# Editing an antibody against a PIN domain-containing protein

How can a binder cover a surface where acidic and basic side chains sit among hydrophobic ones and exposed backbone? Burying nonpolar atoms is generally favorable, but polar groups that lose their water need new partners. An antibody Fv faces this problem on its target, a PIN domain-containing protein.

Target sequence: MNRCFVDTACWIALLNKHDHLHKTADTLYKRQMESGSSLVTTSSVLTETSNALCHPAFKPSVIAFRRRLESSPRVEIVFVDPDLWSKGWNIYETRLDKAWSLTDCISFAVMKERGLSDALTGDRHFVQAGYHALLAEDRE

Starting antibody: VH: EVQLVESGGGLVQPGGSLRLSCAASGFPIINFVIHWVRQAPGKGLEWVASIDPFFDRTYYADSVKGRFTISADTSKNTAYLQMNSLRAEDTAVYYCARSTKEGADYWGQGTLVTVSS VL: DIQMTQSPSSLSASVGDRVTITCRASQRVNDNDTVAWYQQKPGKAPKLLIYSNDKLHSGVPSRFSGSRSGTDFTLTISSLQPEDFATYYCQQEHNEFTWTFGQGTKVEIK

The predicted pose of the binder on its target:
Amino acid sequence: MNRCFVDTACWIALLNKHDHLHKTADTLYKRQMESGSSLVTTSSVLTETSNALCHPAFKPSVIAFRRRLESSPRVEIVFVDPDLWSKGWNIYETRLDKAWSLTDCISFAVMKERGLSDALTGDRHFVQAGYHALLAEDRE
Amino acid sequence: EVQLVESGGGLVQPGGSLRLSCAASGFPIINFVIHWVRQAPGKGLEWVASIDPFFDRTYYADSVKGRFTISADTSKNTAYLQMNSLRAEDTAVYYCARSTKEGADYWGQGTLVTVSS
Amino acid sequence: DIQMTQSPSSLSASVGDRVTITCRASQRVNDNDTVAWYQQKPGKAPKLLIYSNDKLHSGVPSRFSGSRSGTDFTLTISSLQPEDFATYYCQQEHNEFTWTFGQGTKVEIK
């Protein structure tokens, strides 16, 4: 059973072929999708992704990407509701020692709730939270 | 209105070639995986090939690998199935369908390919 | 590839009967594996009934239902109607790129 979380860094790397992680992200995403893995992301992550790629040159790709994710039976977009919002803020408020964004904290709440241990990200915050950052593992 | 229309079927000799088209309207094909499914006369459904135009990836059933090529032209909103080295066993009605999170909700009406000497 | 064995291959039934059709996946069973069910009438394209094992497609009557138990997937028609005489196919949704269909079950009027 393969289930993993997908973070902003992975989505940006997939959408921008000049991103230094593009090849790695493309290879790992392809492997996950073809193996029939379930992929989980959040509306907060997609908001970050879309904001980062708001230049008009990227917008057509981001629009098509959003629709392509919505058509996939293997991609779950978890929309942030009041309960998830509160869980994210609880992590943010209790970990004063960590530079975790609210989006990271929402991601961690989803990963805990879904029993996920792997994330398609290079962000060391996921490692600090006790998860496997699959894009970081390929950085030798 | 969402619609898929297949065309390009016909009678062809064994060893011949044929290109099928799947013209989509009411949705951009770049947003979906597009599939070809065939049905031999009196037989069941058999998956043939698929294309993911957004990620630029193609997939084939073992029975057609090396002989068939699926492609898409997103500017014409059309997927294609190039069929080479045709055999009698390829005789079928060929459908195209789109895949969604909620199943394959739209299918074309099919185009008949007959491979006969 | 996962193979789908559909049973029965045909059945005869009367209007009002409860009809059950089963698909069994080969030994490889992933928790993510789901099945869709299609209805096909002669000369027509398949029509989606059920997706994700038990989710009813929009516009499909509630007499259709689906379920899963292990490697067995079931389509049930609770009270057969005249328009339900058709052939039914299960389809494995292992991943969105490659599909496998069962052999079909023809439901005929008794």
């Amino acid at each position: 059973m393969n289930r993993c979380f997908v973070d902003t860094a992975c989505w940006i790397a997939l959408l921008n072929k000049h991103d230094h992680l593009h090849k790695t992200a493309d290879t790992l995403y392809k492997r996950q999708m073809e193996s029939g893995s379930s992929l989980v992301t959040t509306s907060s992550v997609l908001t970050e992704t879309s904001n980062a790629l708001c230049h008009p040159a990227f917008k057509p790709s981001v629009i098509a990407f959003r629709r392509r994710l919505e058509s996939s039976p293997r991609v779950e977009i978890v929309f942030v509701d009041p309960d998830l919002w509160s869980k994210g803020w609880n992590i943010y408020e209790t970990r004063l020692d960590k530079a975790w964004s609210l989006t990271d904290c929402i991601s961690f709440a989803v990963m805990k709730e879904r029993g996920l241990s792997d994330a398609l990200t290079g962000d060391r915050h996921f490692v600090q939270a006790g998860y496997h950052a699959l894009l970081a593992e390929d950085r030798e | 209105e969402v619609q898929l229309v297949e065309s390009g079927g016909g009678l062809v000799q064994p060893g011949g070639s044929l290109r099928l088209s799947c013209a989509a309207s009411g949705f951009p094909i770049i947003n979906f995986v597009i599939h070809w499914v065939r049905q031999a006369p009196g037989k069941g459904l058999e998956w043939v090939a698929s294309i993911d135009p957004f990620f630029d990836r193609t997939y084939y059933a073992d029975s057609v690998k090396g002989r068939f090529t699926i492609s898409a032209d997103t500017s014409k909103n059309t997927a294609y199935l190039q069929m080479n080295s045709l055999r009698a066993e390829d005789t079928a009605v060929y459908y195209c369908a789109r895949s969604t999170k909620e199943g394959a909700d739209y299918w074309g009406q099919g185009t008949l390919v007959t491979v006969s000497s | 590839d996962i193979q789908m064995t559909q049973s029965p291959s045909s059945l005869s039934a009367s209007v009002g009967d409860r009809v059950t059709i089963t698909c069994r996946a080969s030994q490889r069973v992933n928790d993510n594996d789901t099945v869709a069910w299609y209805q096909q009438k002669p000369g027509k394209a398949p029509k989606l009934l059920i997706y994700s094992n038990d989710k009813l497609h929009s516009g499909v009557p509630s007499r259709f239902s689906g379920s899963r138990s292990g490697t067995d997937f079931t389509l049930t028609i609770s009270s057969l109607q005249p328009e339900d005489f058709a052939t039914y196919y299960c389809q494995q949704e292992h991943n969105e790129f490659t599909w496998t269909f069962g052999q079909g079950t023809k439901v005929e009027i008794k």

All structures and outcomes here are computed predictions, with no binding measured. Antibody residues are marked HC (heavy chain) or LC (light chain), and unmarked residues belong to the target. Numbering is sequential along each chain. Each mutant is built from and compared with the template, the best design so far.

## Glycine in place of LC His94

Q: LC His94, in CDR-L3, hydrogen-bonds to Arg74 through its backbone. Can glycine do the same job?

A: The mutant ranks far worse. That bond survives, but neighboring LC Glu93 loses its own to Arg74. Glycine's flexibility may unsettle the loop.

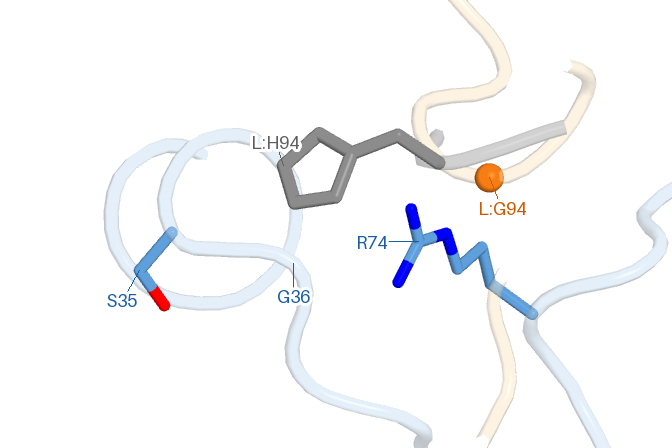
Glycine (orange) in place of LC His94 (gray), with target Ser35, Gly36 and Arg74 (blue). These views use one predicted model apiece and draw its polar contacts as dashes; a bond that most other predictions lack is treated as absent in the text.

## Aspartate in place of HC Asn31

Q: In CDR-H1, HC Asn31 rests against Arg67 and makes a backbone hydrogen bond to Ser71. What does aspartate do here?

A: It is predicted to impair binding. Both contacts persist, and an acid might seem well suited to Arg67, so the contacts leave this unexplained.

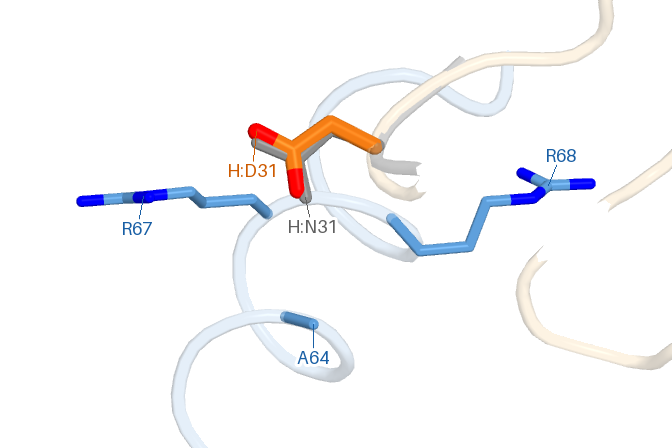
Aspartate in place of HC Asn31, with target Ala64, Arg67 and Arg68.

## Isoleucine in place of HC Phe54

Q: HC Phe54, in CDR-H2, lies against the helical residues Ala64, Phe65 and Arg68. How does isoleucine compare?

A: It ranks far worse. The complex cannot be modelled reliably, so the new contacts are unknown. A branched side chain probably cannot cover this patch as the broad ring does.

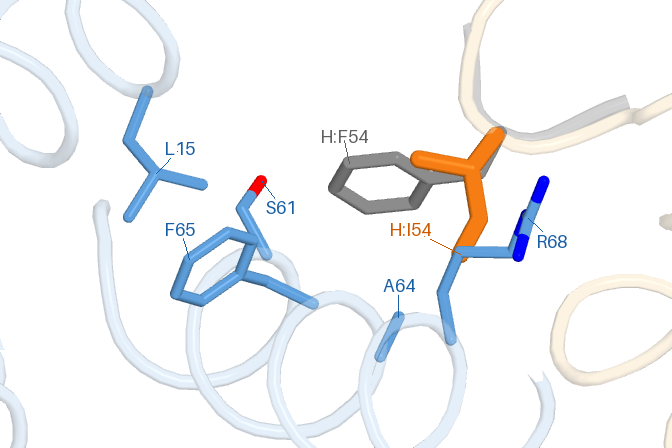
Isoleucine in place of HC Phe54, overlaid on the template's pose, with target Ala64, Phe65 and Arg68.

## Arginine in place of HC Asp52

Q: HC Asp52, also in CDR-H2, forms a salt bridge with Arg68. What follows when it becomes arginine?

A: Predicted binding is severely impaired. No trustworthy arrangement of the complex emerges, but the edit likely trades an ion pair for repulsion and crowding.

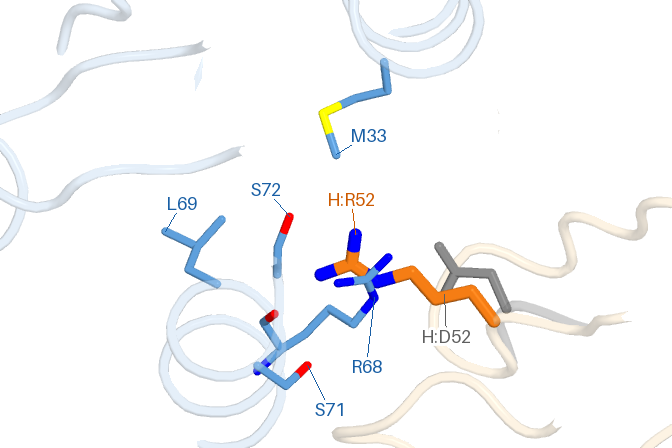
Arginine in place of HC Asp52, overlaid on the template's pose, with target Met33, Arg68 and Ser71.

## Serine in place of HC Thr100

Q: HC Thr100, in CDR-H3, only grazes Ser71 and Pro73. Does changing it to serine matter?

A: Yes, the mutant ranks better and becomes the template. Serine touches the same residues just as lightly, so the contacts do not explain the gain. Losing a methyl group may let the loop settle more easily.

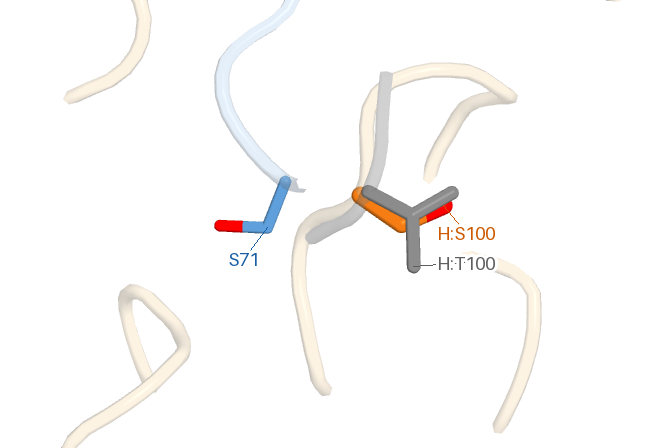
Serine in place of HC Thr100, with target Ser71.

## Aspartate in place of LC Asn95

Q: LC Asn95, in CDR-L3, sits against Glu34 and hydrogen-bonds to its backbone. How does similarly shaped aspartate fare?

A: It ranks far worse. Aspartate leaves Glu34 and merely brushes Arg74, while HC Tyr59 also loses Glu34. The likely cause is that a carboxylate cannot donate the amide's hydrogen bond and repels the target's acid.

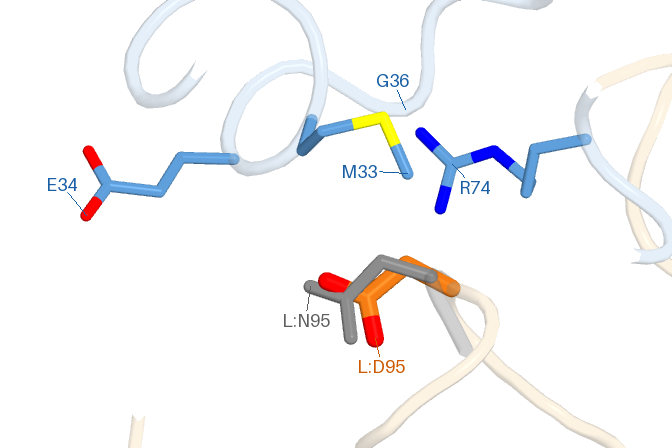
Aspartate in place of LC Asn95, with target Met33, Glu34, Gly36 and Arg74.

## Tyrosine in place of HC Arg57

Q: HC Arg57, in CDR-H2, forms a salt bridge with Asp26 and lies against positively charged Lys30. What is the effect of tyrosine?

A: The edit is predicted to improve binding and joins HC Ser100 in the template. Tyrosine hydrogen-bonds to Asp26 and rests on both Asp26 and Lys30. Its long, neutral ring plausibly spans the pair while avoiding repulsion from the lysine.

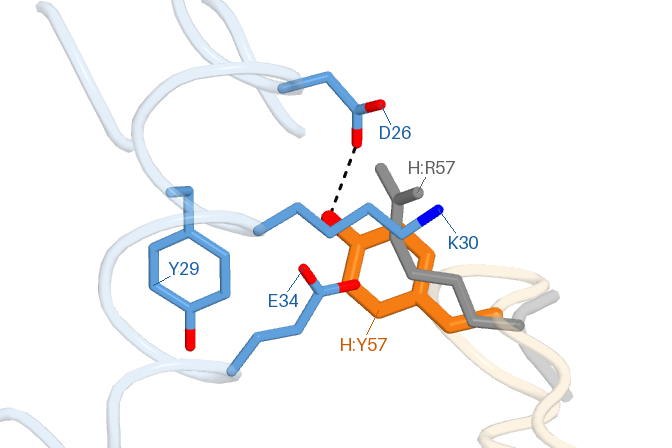
Tyrosine in place of HC Arg57, with target Asp26, Tyr29, Lys30 and Glu34.

## Asparagine in place of HC Tyr59

Q: Nearby, HC Tyr59 leans on Glu34 and hydrogen-bonds to it. Can asparagine stand in?

A: This mutant ranks worse. Asparagine finds no lasting target contact, and HC Tyr57 loses Asp26 while picking up Met33. The shorter side chain probably cannot reach Glu34.

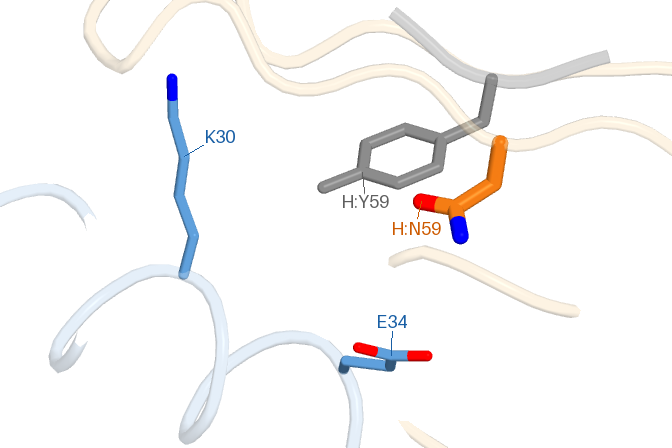
Asparagine in place of HC Tyr59, with target Lys30 and Glu34.

## Histidine in place of LC Glu96

Q: LC Glu96, in CDR-L3, forms a salt bridge with Arg68, hydrogen-bonds to Ser72 and lies against Ser72 and Pro73. What happens with histidine?

A: A large loss of binding is predicted. Histidine touches Pro73 and Arg74 but makes neither polar link. Being mostly neutral, it presumably cannot replace the acid as a partner for Arg68.

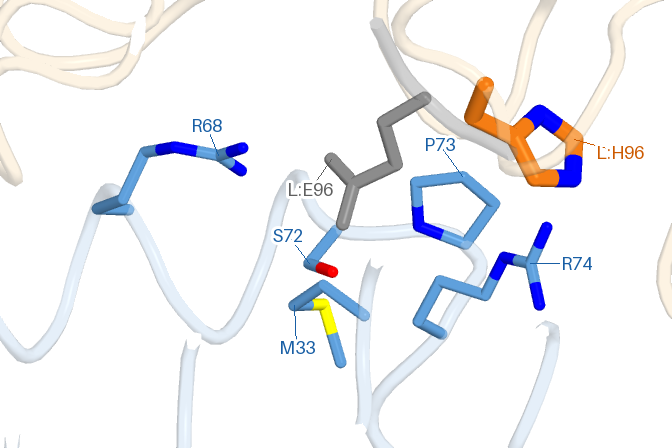
Histidine in place of LC Glu96, with target Arg68, Ser72, Pro73 and Arg74.

## Aspartate in place of LC Asn95, with HC Tyr57 present

Q: LC Asn95 still touches Glu34 and bonds to its backbone. How does aspartate fare now that the template carries HC Tyr57?

A: It ranks worse. The hydrogen bond is again absent, leaving only glancing contact with Met33, Glu34 and Arg74. Results on both templates suggest a preference for a neutral donor.

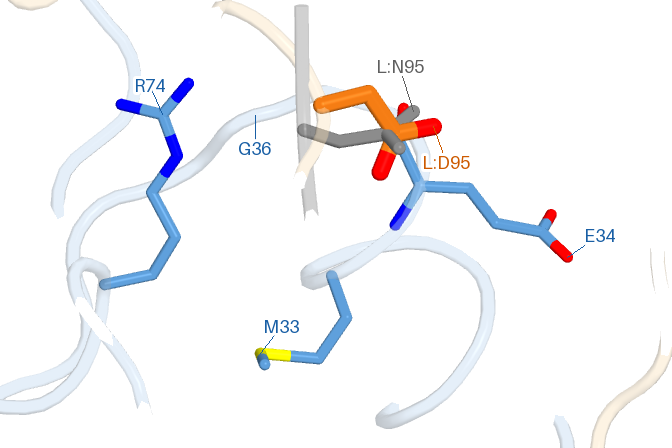
Aspartate in place of LC Asn95, with target Met33, Glu34, Gly36 and Arg74.

## Glycine in place of HC Asn31

Q: HC Asn31 touches Arg67 and bonds through its backbone to Ser71. What if glycine removes the side chain?

A: The ranking is about the same, and the template stays. The Ser71 bond remains, and HC Pro28 takes over contact with Arg67, perhaps compensating for the missing side chain.

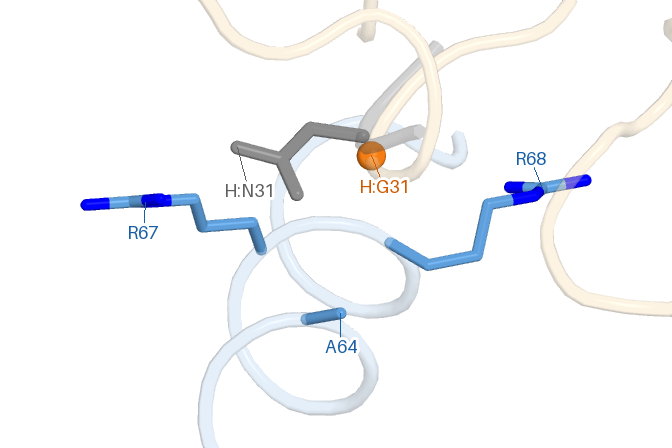
Glycine in place of HC Asn31, with target Ala64, Arg67 and Arg68.

## Valine in place of HC Asn31

Q: What does hydrophobic valine do where HC Asn31 meets Arg67 and Ser71?

A: Predicted binding is essentially unchanged, so asparagine is retained. Valine keeps both contacts and adds Ala64. The amide appears dispensable, which hints that aspartate's drawback is its charge.

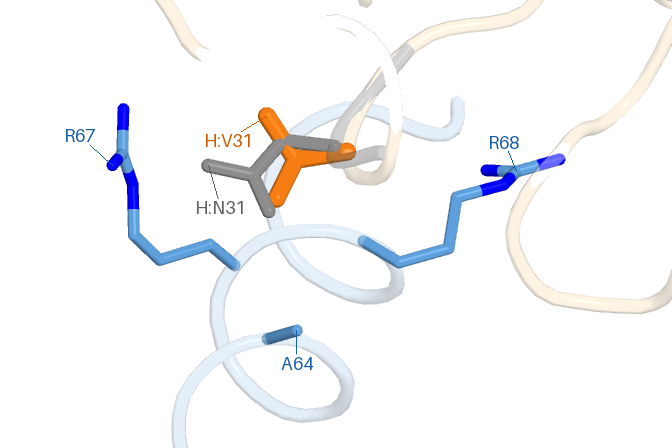
Valine in place of HC Asn31, with target Ala64, Arg67 and Arg68.

## Isoleucine in place of HC Tyr57

Q: HC Tyr57 hydrogen-bonds to Asp26 and covers both it and Lys30. How does isoleucine compare?

A: It ranks worse. Isoleucine touches Lys30 and Met33 but gives up Asp26, and HC Tyr59 and HC Lys101 lose hydrogen bonds. Hydrophobic contact alone seems unable to match tyrosine.

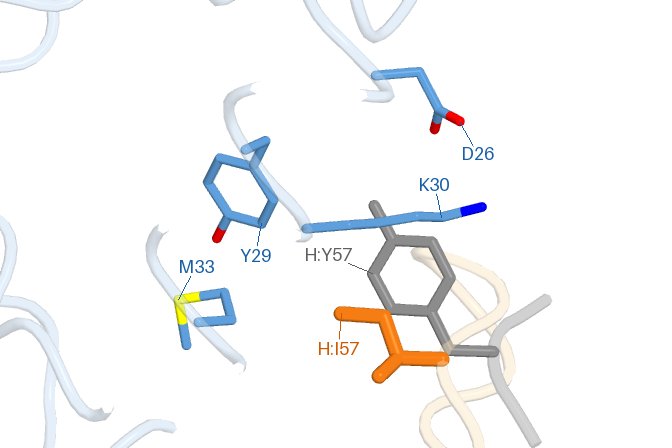
Isoleucine in place of HC Tyr57, with target Asp26, Tyr29, Lys30 and Met33.

## Histidine in place of HC Tyr57

Q: Can histidine, a smaller polar ring, take over from HC Tyr57 against Asp26 and Lys30?

A: The edit is predicted to impair binding. Histidine keeps the local contacts, including the Asp26 hydrogen bond, yet HC Tyr59 and HC Lys101 again lose hydrogen bonds. Reaching Asp26 with a shorter side chain may shift the rest of the interface.

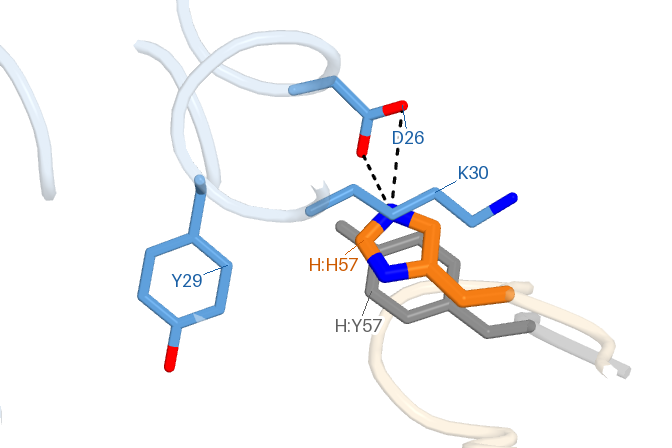
Histidine in place of HC Tyr57, with target Asp26, Tyr29 and Lys30.

## Isoleucine in place of LC Phe97

Q: LC Phe97, in CDR-L3, lies over Met33 and Glu34. What changes with isoleucine?

A: The result ranks worse. Isoleucine touches the same pair, but HC Lys101 loses its bonds to Ser72 and Val75, and LC Asn32 its bond to Arg74. The ring's shape may help position the other loops.

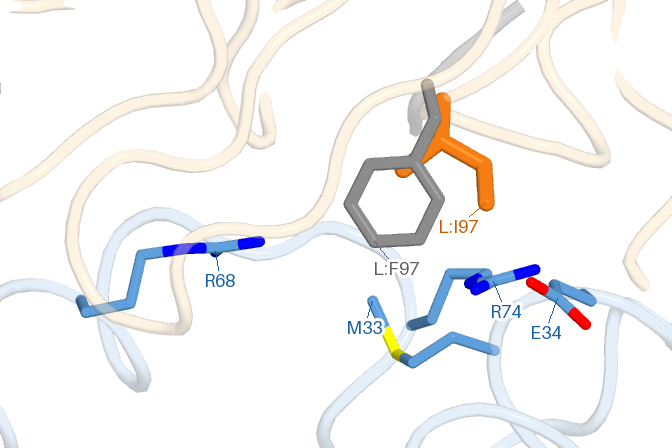
Isoleucine in place of LC Phe97, with target Met33, Glu34, Arg68 and Arg74.

## Leucine in place of HC Lys101

Q: HC Lys101, in CDR-H3, pairs backbone to backbone with Ser71, hydrogen-bonds to the backbones of Ser72 and Val75, and touches Ser72 and Pro73. How does leucine fare?

A: Weaker binding is predicted. Leucine keeps the Ser71 bond and nestles against Ser71, Ser72 and Pro73, but the side-chain hydrogen bonds vanish. The exposed carbonyls probably favor a donor such as lysine's ammonium group.

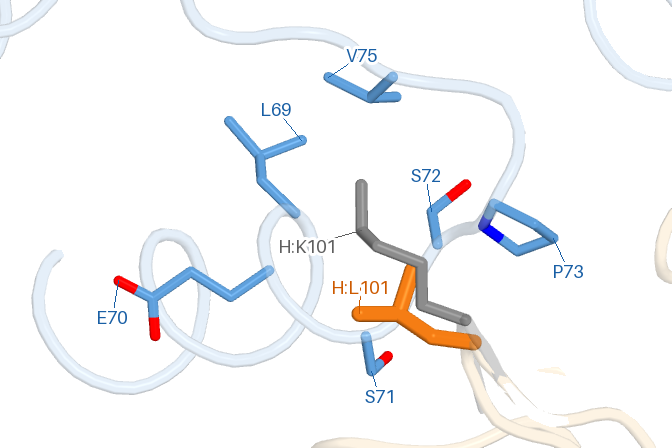
Leucine in place of HC Lys101, with target Ser71, Ser72, Pro73 and Val75.

## What this target wants from a binder

The best design ranks better than the start and has a confidently modelled interface. It carries serine in place of HC Thr100 and tyrosine in place of HC Arg57.

Final antibody: VH: EVQLVESGGGLVQPGGSLRLSCAASGFPIINFVIHWVRQAPGKGLEWVASIDPFFDYTYYADSVKGRFTISADTSKNTAYLQMNSLRAEDTAVYYCARSSKEGADYWGQGTLVTVSS VL: DIQMTQSPSSLSASVGDRVTITCRASQRVNDNDTVAWYQQKPGKAPKLLIYSNDKLHSGVPSRFSGSRSGTDFTLTISSLQPEDFATYYCQQEHNEFTWTFGQGTKVEIK

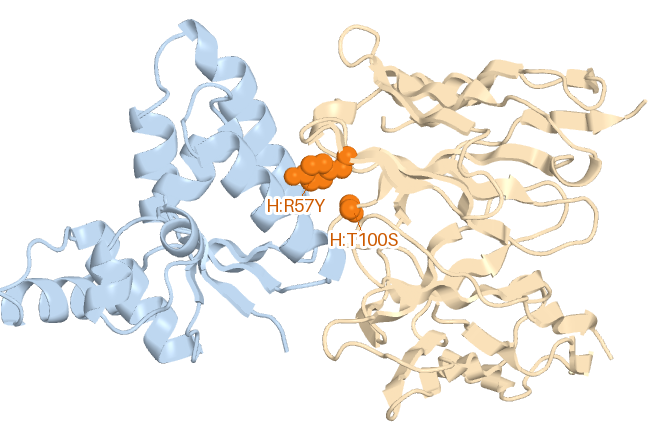
The final complex, with the target pale blue, the antibody pale orange and the side chains of HC Ser100 and HC Tyr57 as orange spheres.

The predictions favor acids facing Arg68, supplied by HC Asp52 and LC Glu96. They favor aromatic rings at HC Phe54, against Ala64 and Phe65, and at LC Phe97, over Met33. Tyrosines suit HC positions 57 and 59, where they reach Asp26 and Glu34. Exposed target backbone is best served by the donors LC Asn95 and HC Lys101, and serine is preferred to threonine at HC position 100.

HC position 31 tolerates glycine or valine. The predictions argue against aspartate there or at LC position 95, glycine at LC position 94, arginine at HC position 52, and smaller substitutes for the aromatic rings above. Keeping a residue's own contacts does not guarantee its predicted contribution, so each edit is best judged across the whole interface.